The surface covered by the binder is a mixed one. Part of it is greasy, built from strands and the flank of a helix; part is acidic, where helices show Asp and Glu side chains; and between them runs a loop with neighboring cysteines. It belongs to a zinc ribbon domain-containing protein from Bacteria, and the sequence below may be one domain of it. Zinc ribbons typically use cysteines to hold a zinc ion.

Every structure and every binding effect described here is inferred by computation; none has been observed in an experiment.

Target sequence: MMIKCDRCGHEGDGEEFRVIGNVMCCGPLVFRACPSCGNPVICDRQEMREEVENTARDISRRIEAAIQCGDASQARELLKDLSFLNQCLNLDAISDYVREKKREINRLERASASS

Starting binder, a 94-residue minibinder: SLKRKFVLVAQLVIRAAARRPSIDADEGIDGALTILDVYMAAAGPGGSRERAARRFRRLARRVRREIRRNPFSAEEEKQMIIRLFEALIEAIRQ

In the starting model, helix 1 of the binder does most of the work. Phe6 and Val9 lie against the target's Phe31, and Val9 also reaches Ile42 and Phe84. Leu12 meets Glu51 and Val52. Arg4, Arg15 and Arg19 face target acids, while Arg20, in the loop after the helix, sits at Cys25 and Cys26. Helix 2 adds Ile35 and Val38 over the strands. Each trial below alters the best design so far, called the template.

## Trial 1: L8Y and A16P

Both positions are on helix 1. Leu8 packs against the target's Asp81 and Phe84; Ala16 only grazes Cys26, Met48 and Glu51. The pair is disfavored by the calculation, by a clear margin, so the template stays as it was.

Tyr8 now touches Thr55, Ile59 and Asp81 and hydrogen-bonds to Arg62 and Asp81, but it gives up Phe84. Pro16 rests on Glu51. Proline generally fits poorly inside a helix, which may contribute, though the two substitutions are not separated.

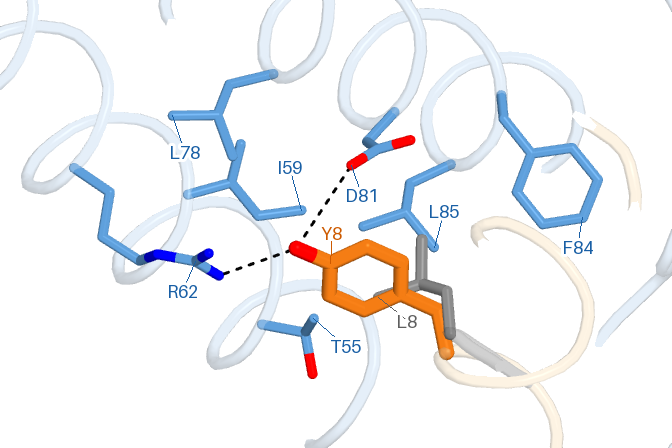
Close-up of L8Y, with the old side chain in gray, the new one in orange and target residues such as Ile59, Arg62, Asp81 and Phe84 in blue. In every panel, a dashed line is a polar contact in that particular model; the discussion ignores those that don't recur across predictions.

## Trial 2: L2F and R4W

Leu2, near the start of helix 1, has no steady target contact. Arg4 packs on Glu77 and forms salt bridges with Glu77 and Asp81. The calculation neither favors nor disfavors this pair to any real degree, and the template is kept.

Phe2 still finds no steady partner. Trp4 swaps the salt bridges for packing on Lys80, Asp81 and Phe84. Its broad aromatic surface possibly makes up for the lost charge pairing.

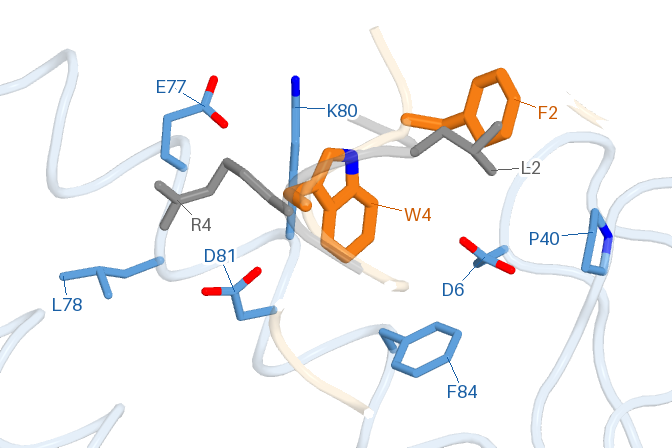
Close-up of R4W and L2F beside the target's Glu77, Lys80, Asp81 and Phe84.

## Trial 3: K5R and V9R

Lys5 bridges to the target's Asp6, hydrogen-bonds to Asn39 and packs on Phe84. Val9, one turn along helix 1, packs on Phe31, Ile42 and Phe84. Together the substitutions are clearly disfavored by the calculation; Lys5 and Val9 remain in the template.

Arg5 keeps the salt bridge and Phe84 but loses Asn39. Arg9 still touches the same three greasy residues. A likely cost is placing a charged group in hydrophobic surroundings, something a contact list does not reveal.

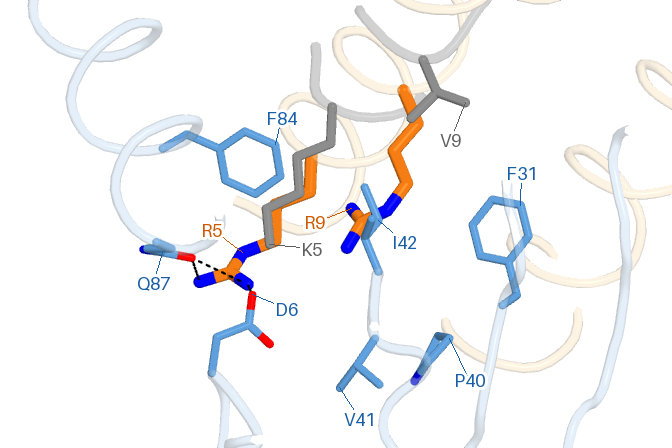
Close-up of V9R and K5R beside the target's Asp6, Phe31, Ile42 and Phe84.

## Trial 4: L2F, F6V, L12V and I35V

Leu2 has no steady contact here. Phe6 packs on Phe31 and Pro40, Leu12 on Glu51 and Val52, and Ile35, on helix 2, on Val23 and Phe31. This set is disfavored by the calculation, again clearly, and none of it is carried forward.

Phe2 gains Pro40, but Val6 loses all steady contact. Val12 touches Val52 and Thr55, and Val35 keeps only Phe31. Three of the four substitutions shorten a hydrophobic side chain, so poorer filling of the greasy surface is a plausible reason; which one matters most is unknown.

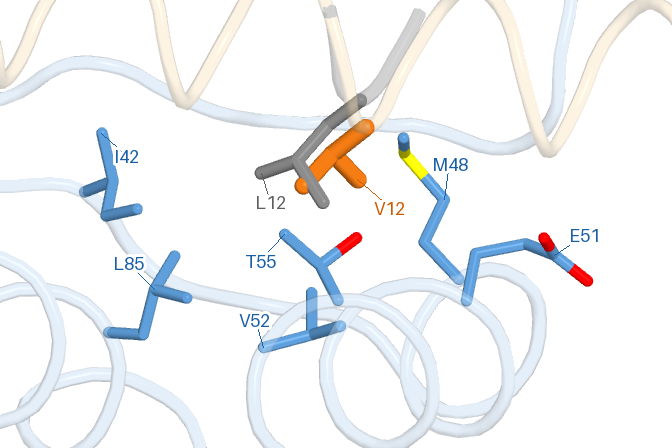
Close-up of L12V beside the target's Met48, Glu51, Val52 and Thr55.

## Trial 5: R20K and G28P

The side chain of Arg20 hydrogen-bonds to the backbone of the target's Cys25 and packs on Cys26. Gly28, on helix 2, lies at the edge of Cys25. The calculation clearly disfavors the change, leaving the template untouched.

Lys20 keeps Cys26 but not the hydrogen bond, while Pro28 now packs on Cys25. Trial 2 also loses that hydrogen bond at no evident cost, so the contacts leave this result largely unexplained.

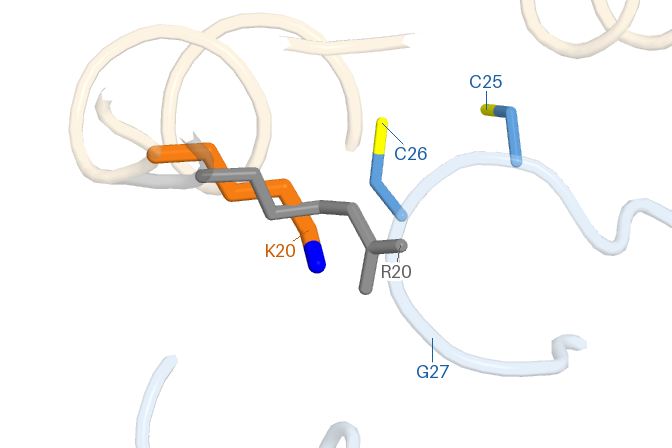
Close-up of R20K beside the target's Cys25, Cys26 and Gly27.

## Trial 6: K5N and V13I

Lys5 has the contacts listed in trial 3. Val13, midway along helix 1, comes only loosely near Val23, Cys25, Cys26, Leu29 and Met48. This pair is strongly favored by the calculation. Asn5 and Ile13 enter the template.

Asn5 gives up the salt bridge and hydrogen bond yet still packs on Phe84. Ile13 now packs firmly on Val23. Elsewhere, Arg4 packs on Asp81 but comes near the like-charged Arg62, and Arg20 loses its hydrogen bond. The extra hydrophobic reach of Ile13 is a reasonable explanation, though the share owed to Asn5 is unknown.

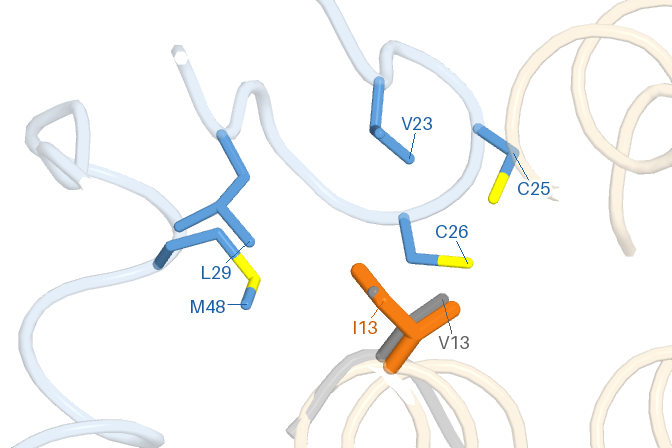
Close-up of V13I beside the target's Val23, Cys25, Leu29 and Met48.

## Trial 7: R4F, R15F, A17H and A42L

Arg4 pairs with Asp81, and Arg15 packs on Glu51 and bridges to Asp58. Ala17 is only marginally in reach of Cys26, and Ala42, on helix 2, packs on Pro40. The calculation strongly disfavors the group, and the template does not change.

The model finds no dependable placement for this variant, so there are no new contacts to interpret. Removing two positive charges that face acids probably hurts, but larger side chains at 17 and 42 arrive at the same time.

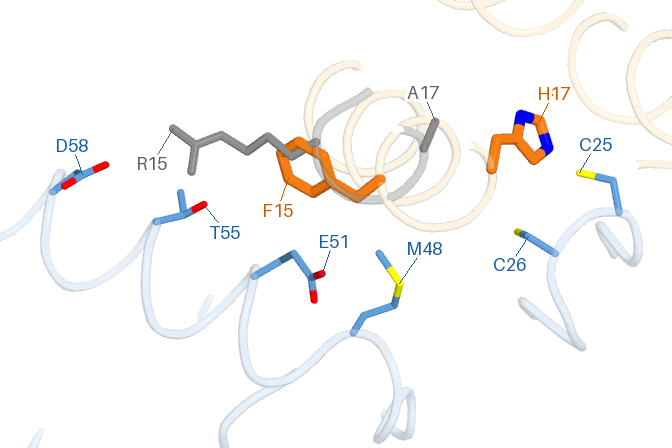
Close-up of R15F and A17H beside the target's Cys26, Glu51 and Asp58.

## Trial 8: R4E, V9W, L12W and G28V

Arg4 again faces Asp81. Val9 packs on Phe31, Ile42 and Phe84; Leu12 on Glu51, Val52 and Thr55; Gly28 lies at the fringe of Cys25. Strongly disfavored by the calculation, the four substitutions are dropped.

Once more no trustworthy pose emerges. Glu4 would set a negative charge near target acids, and two tryptophans would need far more room than Val and Leu. Either could be responsible.

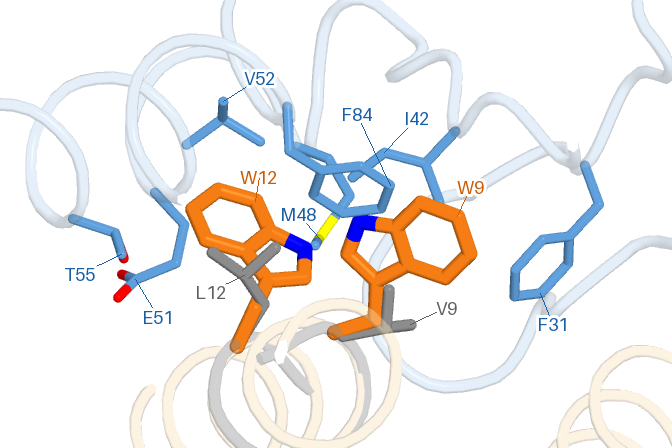
Close-up of L12W and V9W, the variant laid onto the earlier design's pose, beside the target's Phe31, Ile42, Glu51 and Val52.

## Trial 9: L2I, R4G, I13A and A16K

Leu2 now packs on Pro40, Arg4 pairs with Asp81, Ile13 packs on Val23 and Ala16 on Met48. The combination is disfavored by the calculation, clearly though not severely, and the template holds.

Ile2 loses Pro40, and Gly4 scarcely meets Asp81. Ala13 shifts to Cys26. Lys16 gains the most: it packs on Cys26, Gly27 and Met48, and its side chain hydrogen-bonds to the backbone of Glu47. Those gains do not rescue the design, perhaps because the side chains at 4 and 13 have been cut back.

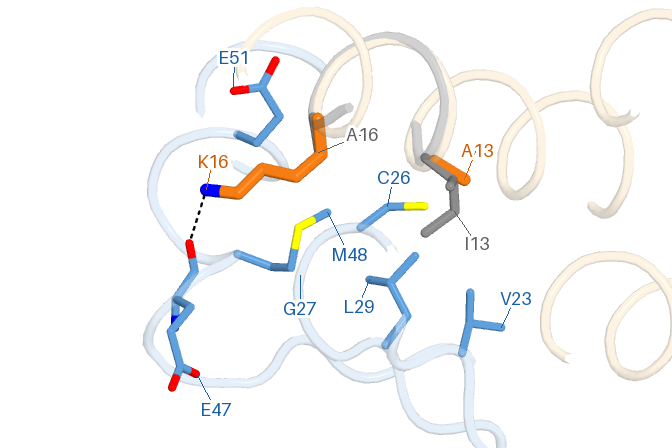
Close-up of A16K and I13A beside the target's Val23, Cys26, Glu47 and Met48.

## Trial 10: L8G and R15Y

Leu8 packs on Asp81, Phe84 and Leu85; Arg15 packs on Glu51 and bridges to Asp58. The calculation strongly disfavors replacing them, so both stay in the template.

Gly8 has only a faint contact with Cys88. Tyr15 turns to Thr55, Ile59, Phe84 and Leu85, leaving the acids. Arg4 also loses its contacts with Asp81. The missing hydrophobic side chain at 8 is a likely part of the cost, alongside the missing charge at 15.

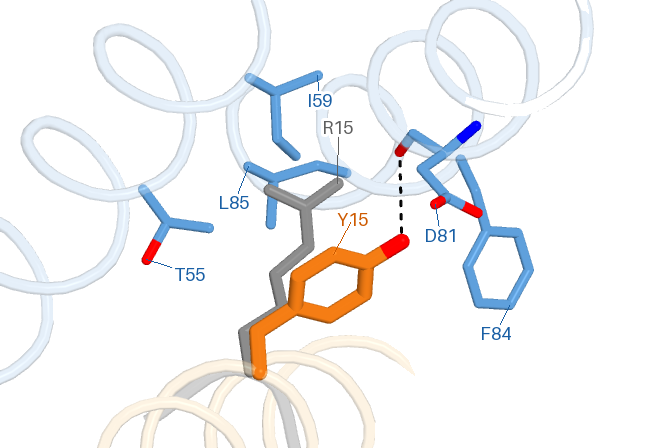
Close-up of R15Y, the old binder laid onto the new pose, beside the target's Thr55, Ile59, Phe84 and Leu85.

## Trial 11: N5F and R19Q

Asn5 packs on Phe84, and Arg19, near the end of helix 1, bridges to Glu51. This pair is strongly disfavored by the calculation and goes no further.

Phe5 moves to Ile42, and Gln19 makes only slight contact with Glu51. Arg4 loses its packing on Asp81, Val9 loses Phe84 and Val38 loses Pro40. Gln is uncharged and cannot replace the salt bridge, which may explain part of the result.

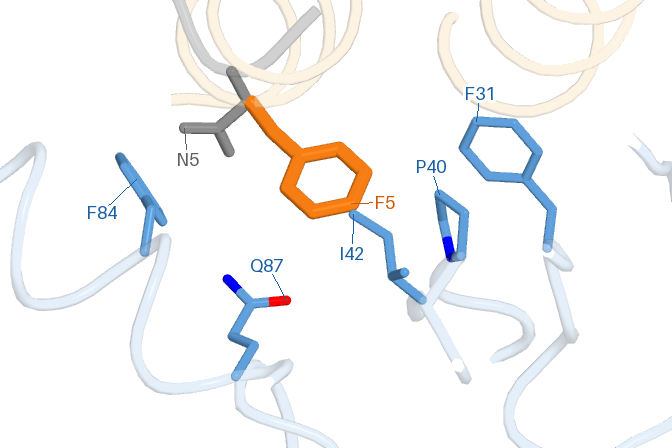
Close-up of N5F beside the target's Phe31, Pro40, Ile42 and Phe84.

## Trial 12: A18E, D24P, E27A and I35V

Ala18, on helix 1, and Asp24, in the loop, have no steady target contact. On helix 2, Glu27 packs on Met24 and Cys25, and Ile35 on Val23 and Phe31. The set is favored by the calculation, by a clear margin, and all four substitutions join the template.

Glu18 remains without contact, Pro24 just brushes Cys25, Ala27 keeps Cys25 and Val35 keeps Phe31. Elsewhere, Ile13 gains Leu29, Arg20 regains its hydrogen bond to the backbone of Cys25, and Phe85, on helix 4, packs on Cys25; Val38 loses Pro40. The changed positions themselves gain little, so the contacts do not show which substitution helps.

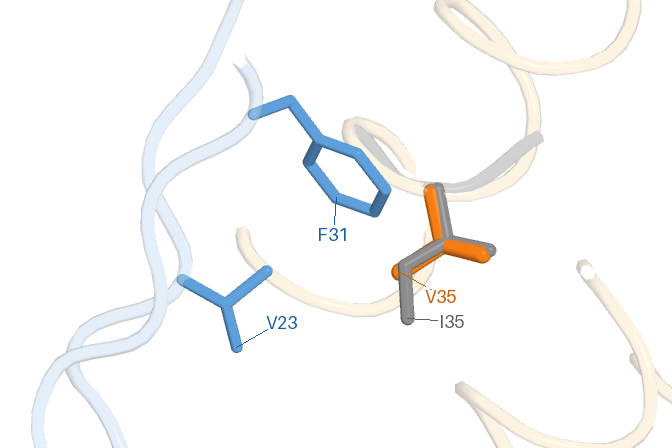
Close-up of I35V beside the target's Val23 and Phe31.

## Trial 13: N5K, R15K, A16S and F85M

Asn5 packs on Phe84. Arg15 packs on and bridges to Glu51, Ala16 packs on Cys26, Met48 and Glu51, and Phe85 on Cys25. The calculation strongly disfavors the foursome; the template is retained.

Lys5 bridges to Asp6, hydrogen-bonds to Asn39 and to the backbone of Pro40, and keeps Phe84. Lys15 keeps its packing but not its salt bridge, Ser16 loses Met48, and Met85 hardly meets Cys25. The added polar contacts at 5 evidently do not offset the rest, possibly because the other three positions all hold on less well.

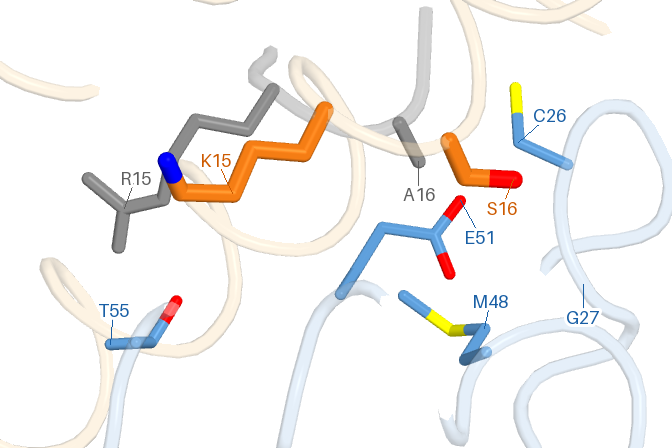
Close-up of A16S and R15K beside the target's Cys26, Met48 and Glu51.

## Trial 14: L2Q and F6H

Leu2 packs on Pro40, and Phe6 on Phe31 and Pro40. By the calculation this pair is neither favored nor disfavored, and the template keeps Leu2 and Phe6.

Gln2 hydrogen-bonds to Asn39 in place of its greasy contact. His6 keeps Phe31 but drops Pro40, which Val38 picks up. Polar and hydrophobic gains and losses seem to balance roughly.

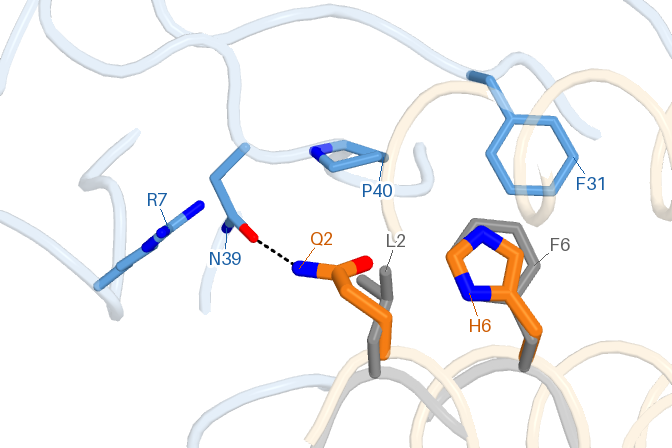
Close-up of F6H and L2Q beside the target's Phe31, Asn39 and Pro40.

## Trial 15: R4Q, N5T, L8F and A17V

Arg4 packs on Glu77 and Asp81 and bridges to Asp81. Asn5 packs on Phe84, Leu8 on Ile59, Asp81, Phe84 and Leu85, and Ala17 on Cys26. Strong disfavor from the calculation ends this variant.

Gln4 barely reaches the acids. Thr5 and Val17 keep their old partners, and Phe8 trades Asp81 and Phe84 for Thr55. Contacts made by Leu2, Arg20 and Phe85 also disappear. Loss of the positive charge at 4 is one probable factor among several.

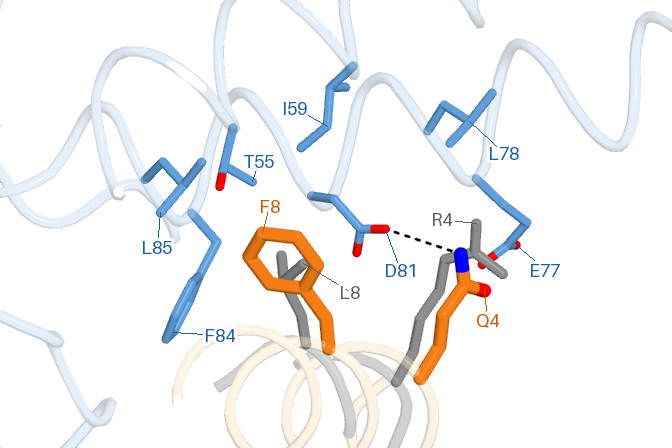
Close-up of L8F and R4Q beside the target's Thr55, Glu77, Asp81 and Phe84.

## Trial 16: I23V and D37N

Ile23, in the loop, lies loosely near Cys25 and Cys26; Asp37, on helix 2, touches nothing steadily. The change is clearly disfavored by the calculation, and the template is unaltered.

Val23 packs on Cys25, and Asn37 is still without contact. Arg19 gains packing on Glu51 while Arg15 loses it. These small shifts do not explain the outcome.

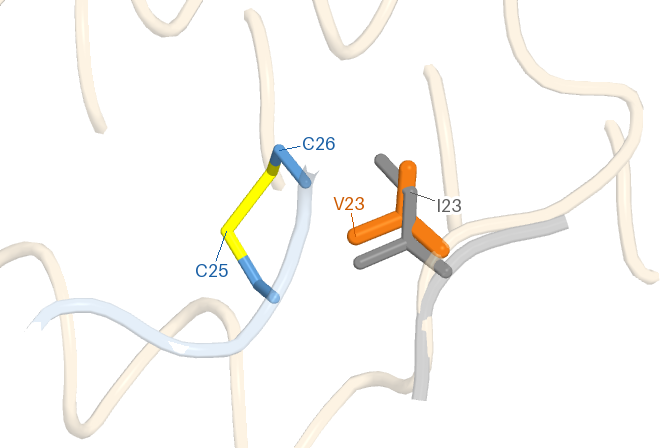
Close-up of I23V beside the target's Cys25 and Cys26.

## Trial 17: N5L and G28Q

Asn5 packs on Phe84, and Gly28 sits at the margin of Cys25. This pair is strongly disfavored by the calculation, so Asn5 and Gly28 stay.

Leu5 still packs on Phe84 and Gln28 now packs on Cys25. Farther away, Ile13 loses Val23 and Arg15 loses both its packing and its salt bridge with Glu51. Those distant losses are the likelier source of the penalty.

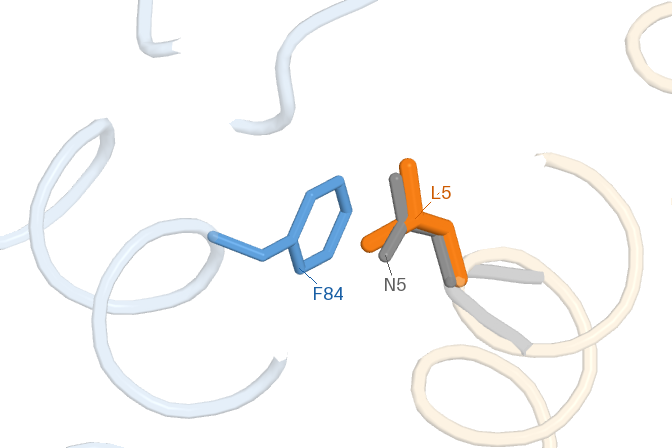
Close-up of N5L beside the target's Phe84.

## Trial 18: I13F and R19Y

Ile13 packs on Val23, Cys26 and Leu29, and Arg19 bridges to Glu50 and Glu51. The calculation strongly disfavors the two substitutions, and the template stands.

No reliable pose is available to compare. Phe13 may be too bulky for the space Ile13 fills, while Tyr19 lacks the charge that pairs with the acids.

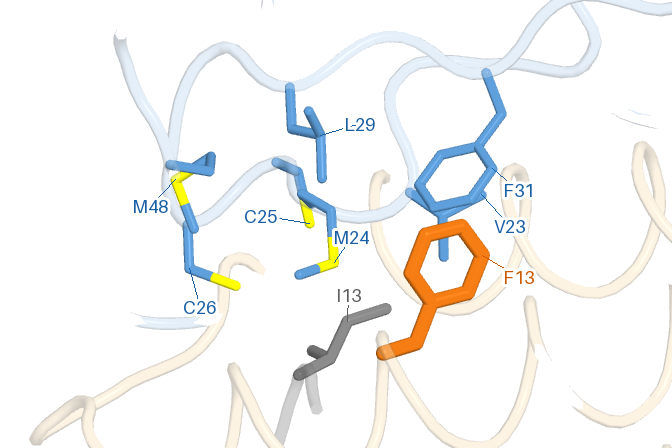
Close-up of I13F beside the target's Val23, Cys26, Leu29 and Met48.

## The best design

The best design overall is the one from trial 12. It differs from the start by K5N, V13I, A18E, D24P, E27A and I35V, and is strongly favored over it by the calculation.

Final sequence: SLKRNFVLVAQLIIRAAERRPSIPADAGIDGALTVLDVYMAAAGPGGSRERAARRFRRLARRVRREIRRNPFSAEEEKQMIIRLFEALIEAIRQ

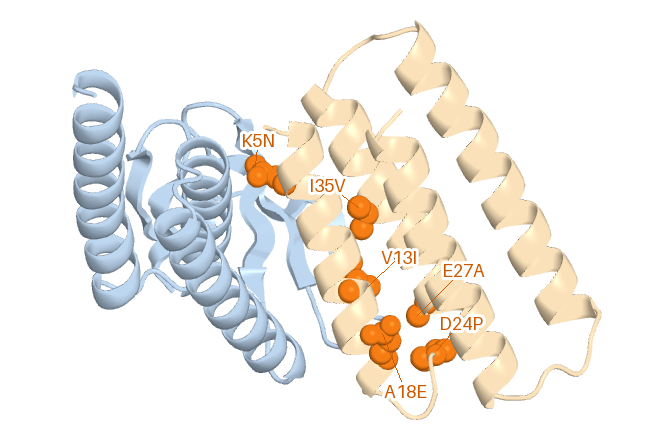
The whole final complex, with the target in pale blue, the binder in pale orange and the side chains that differ from the start as orange spheres.

## What this target wants from a binder

The predictions favor a helix 1 with a hydrophobic face and positive charges beside it. Leu8, Val9 and Leu12 cover Phe84, Ile42, Val52 and their neighbors. They are best left as medium-sized hydrophobic residues: every set that alters one of them is disfavored. At 13, Ile appears in a strongly favored pair, while Ala and Phe both appear in disfavored sets, which suggests a limit on size in each direction.

Arg15 and Arg19 suit the acids at Glu50 and Glu51, and all sets replacing them are strongly disfavored. Arg4 suits Glu77 and Asp81, though Trp in its place is roughly neutral in trial 2. Asn is the favored residue at 5, for reasons the contacts do not show. Positions 2 and 6 look more tolerant, since L2Q with F6H changes little.

Near the cysteine loop, the predictions favor keeping Ala16, Ala17, Arg20 and Gly28. Position 35 is unsettled, because Val appears there in both a favored and a disfavored set. What to avoid is tryptophan in the greasy face, lost or reversed charge opposite the acids, and the assumption that more contacts mean a better design. Most substitutions are tried together, so each of these lessons is a lead to test one change at a time.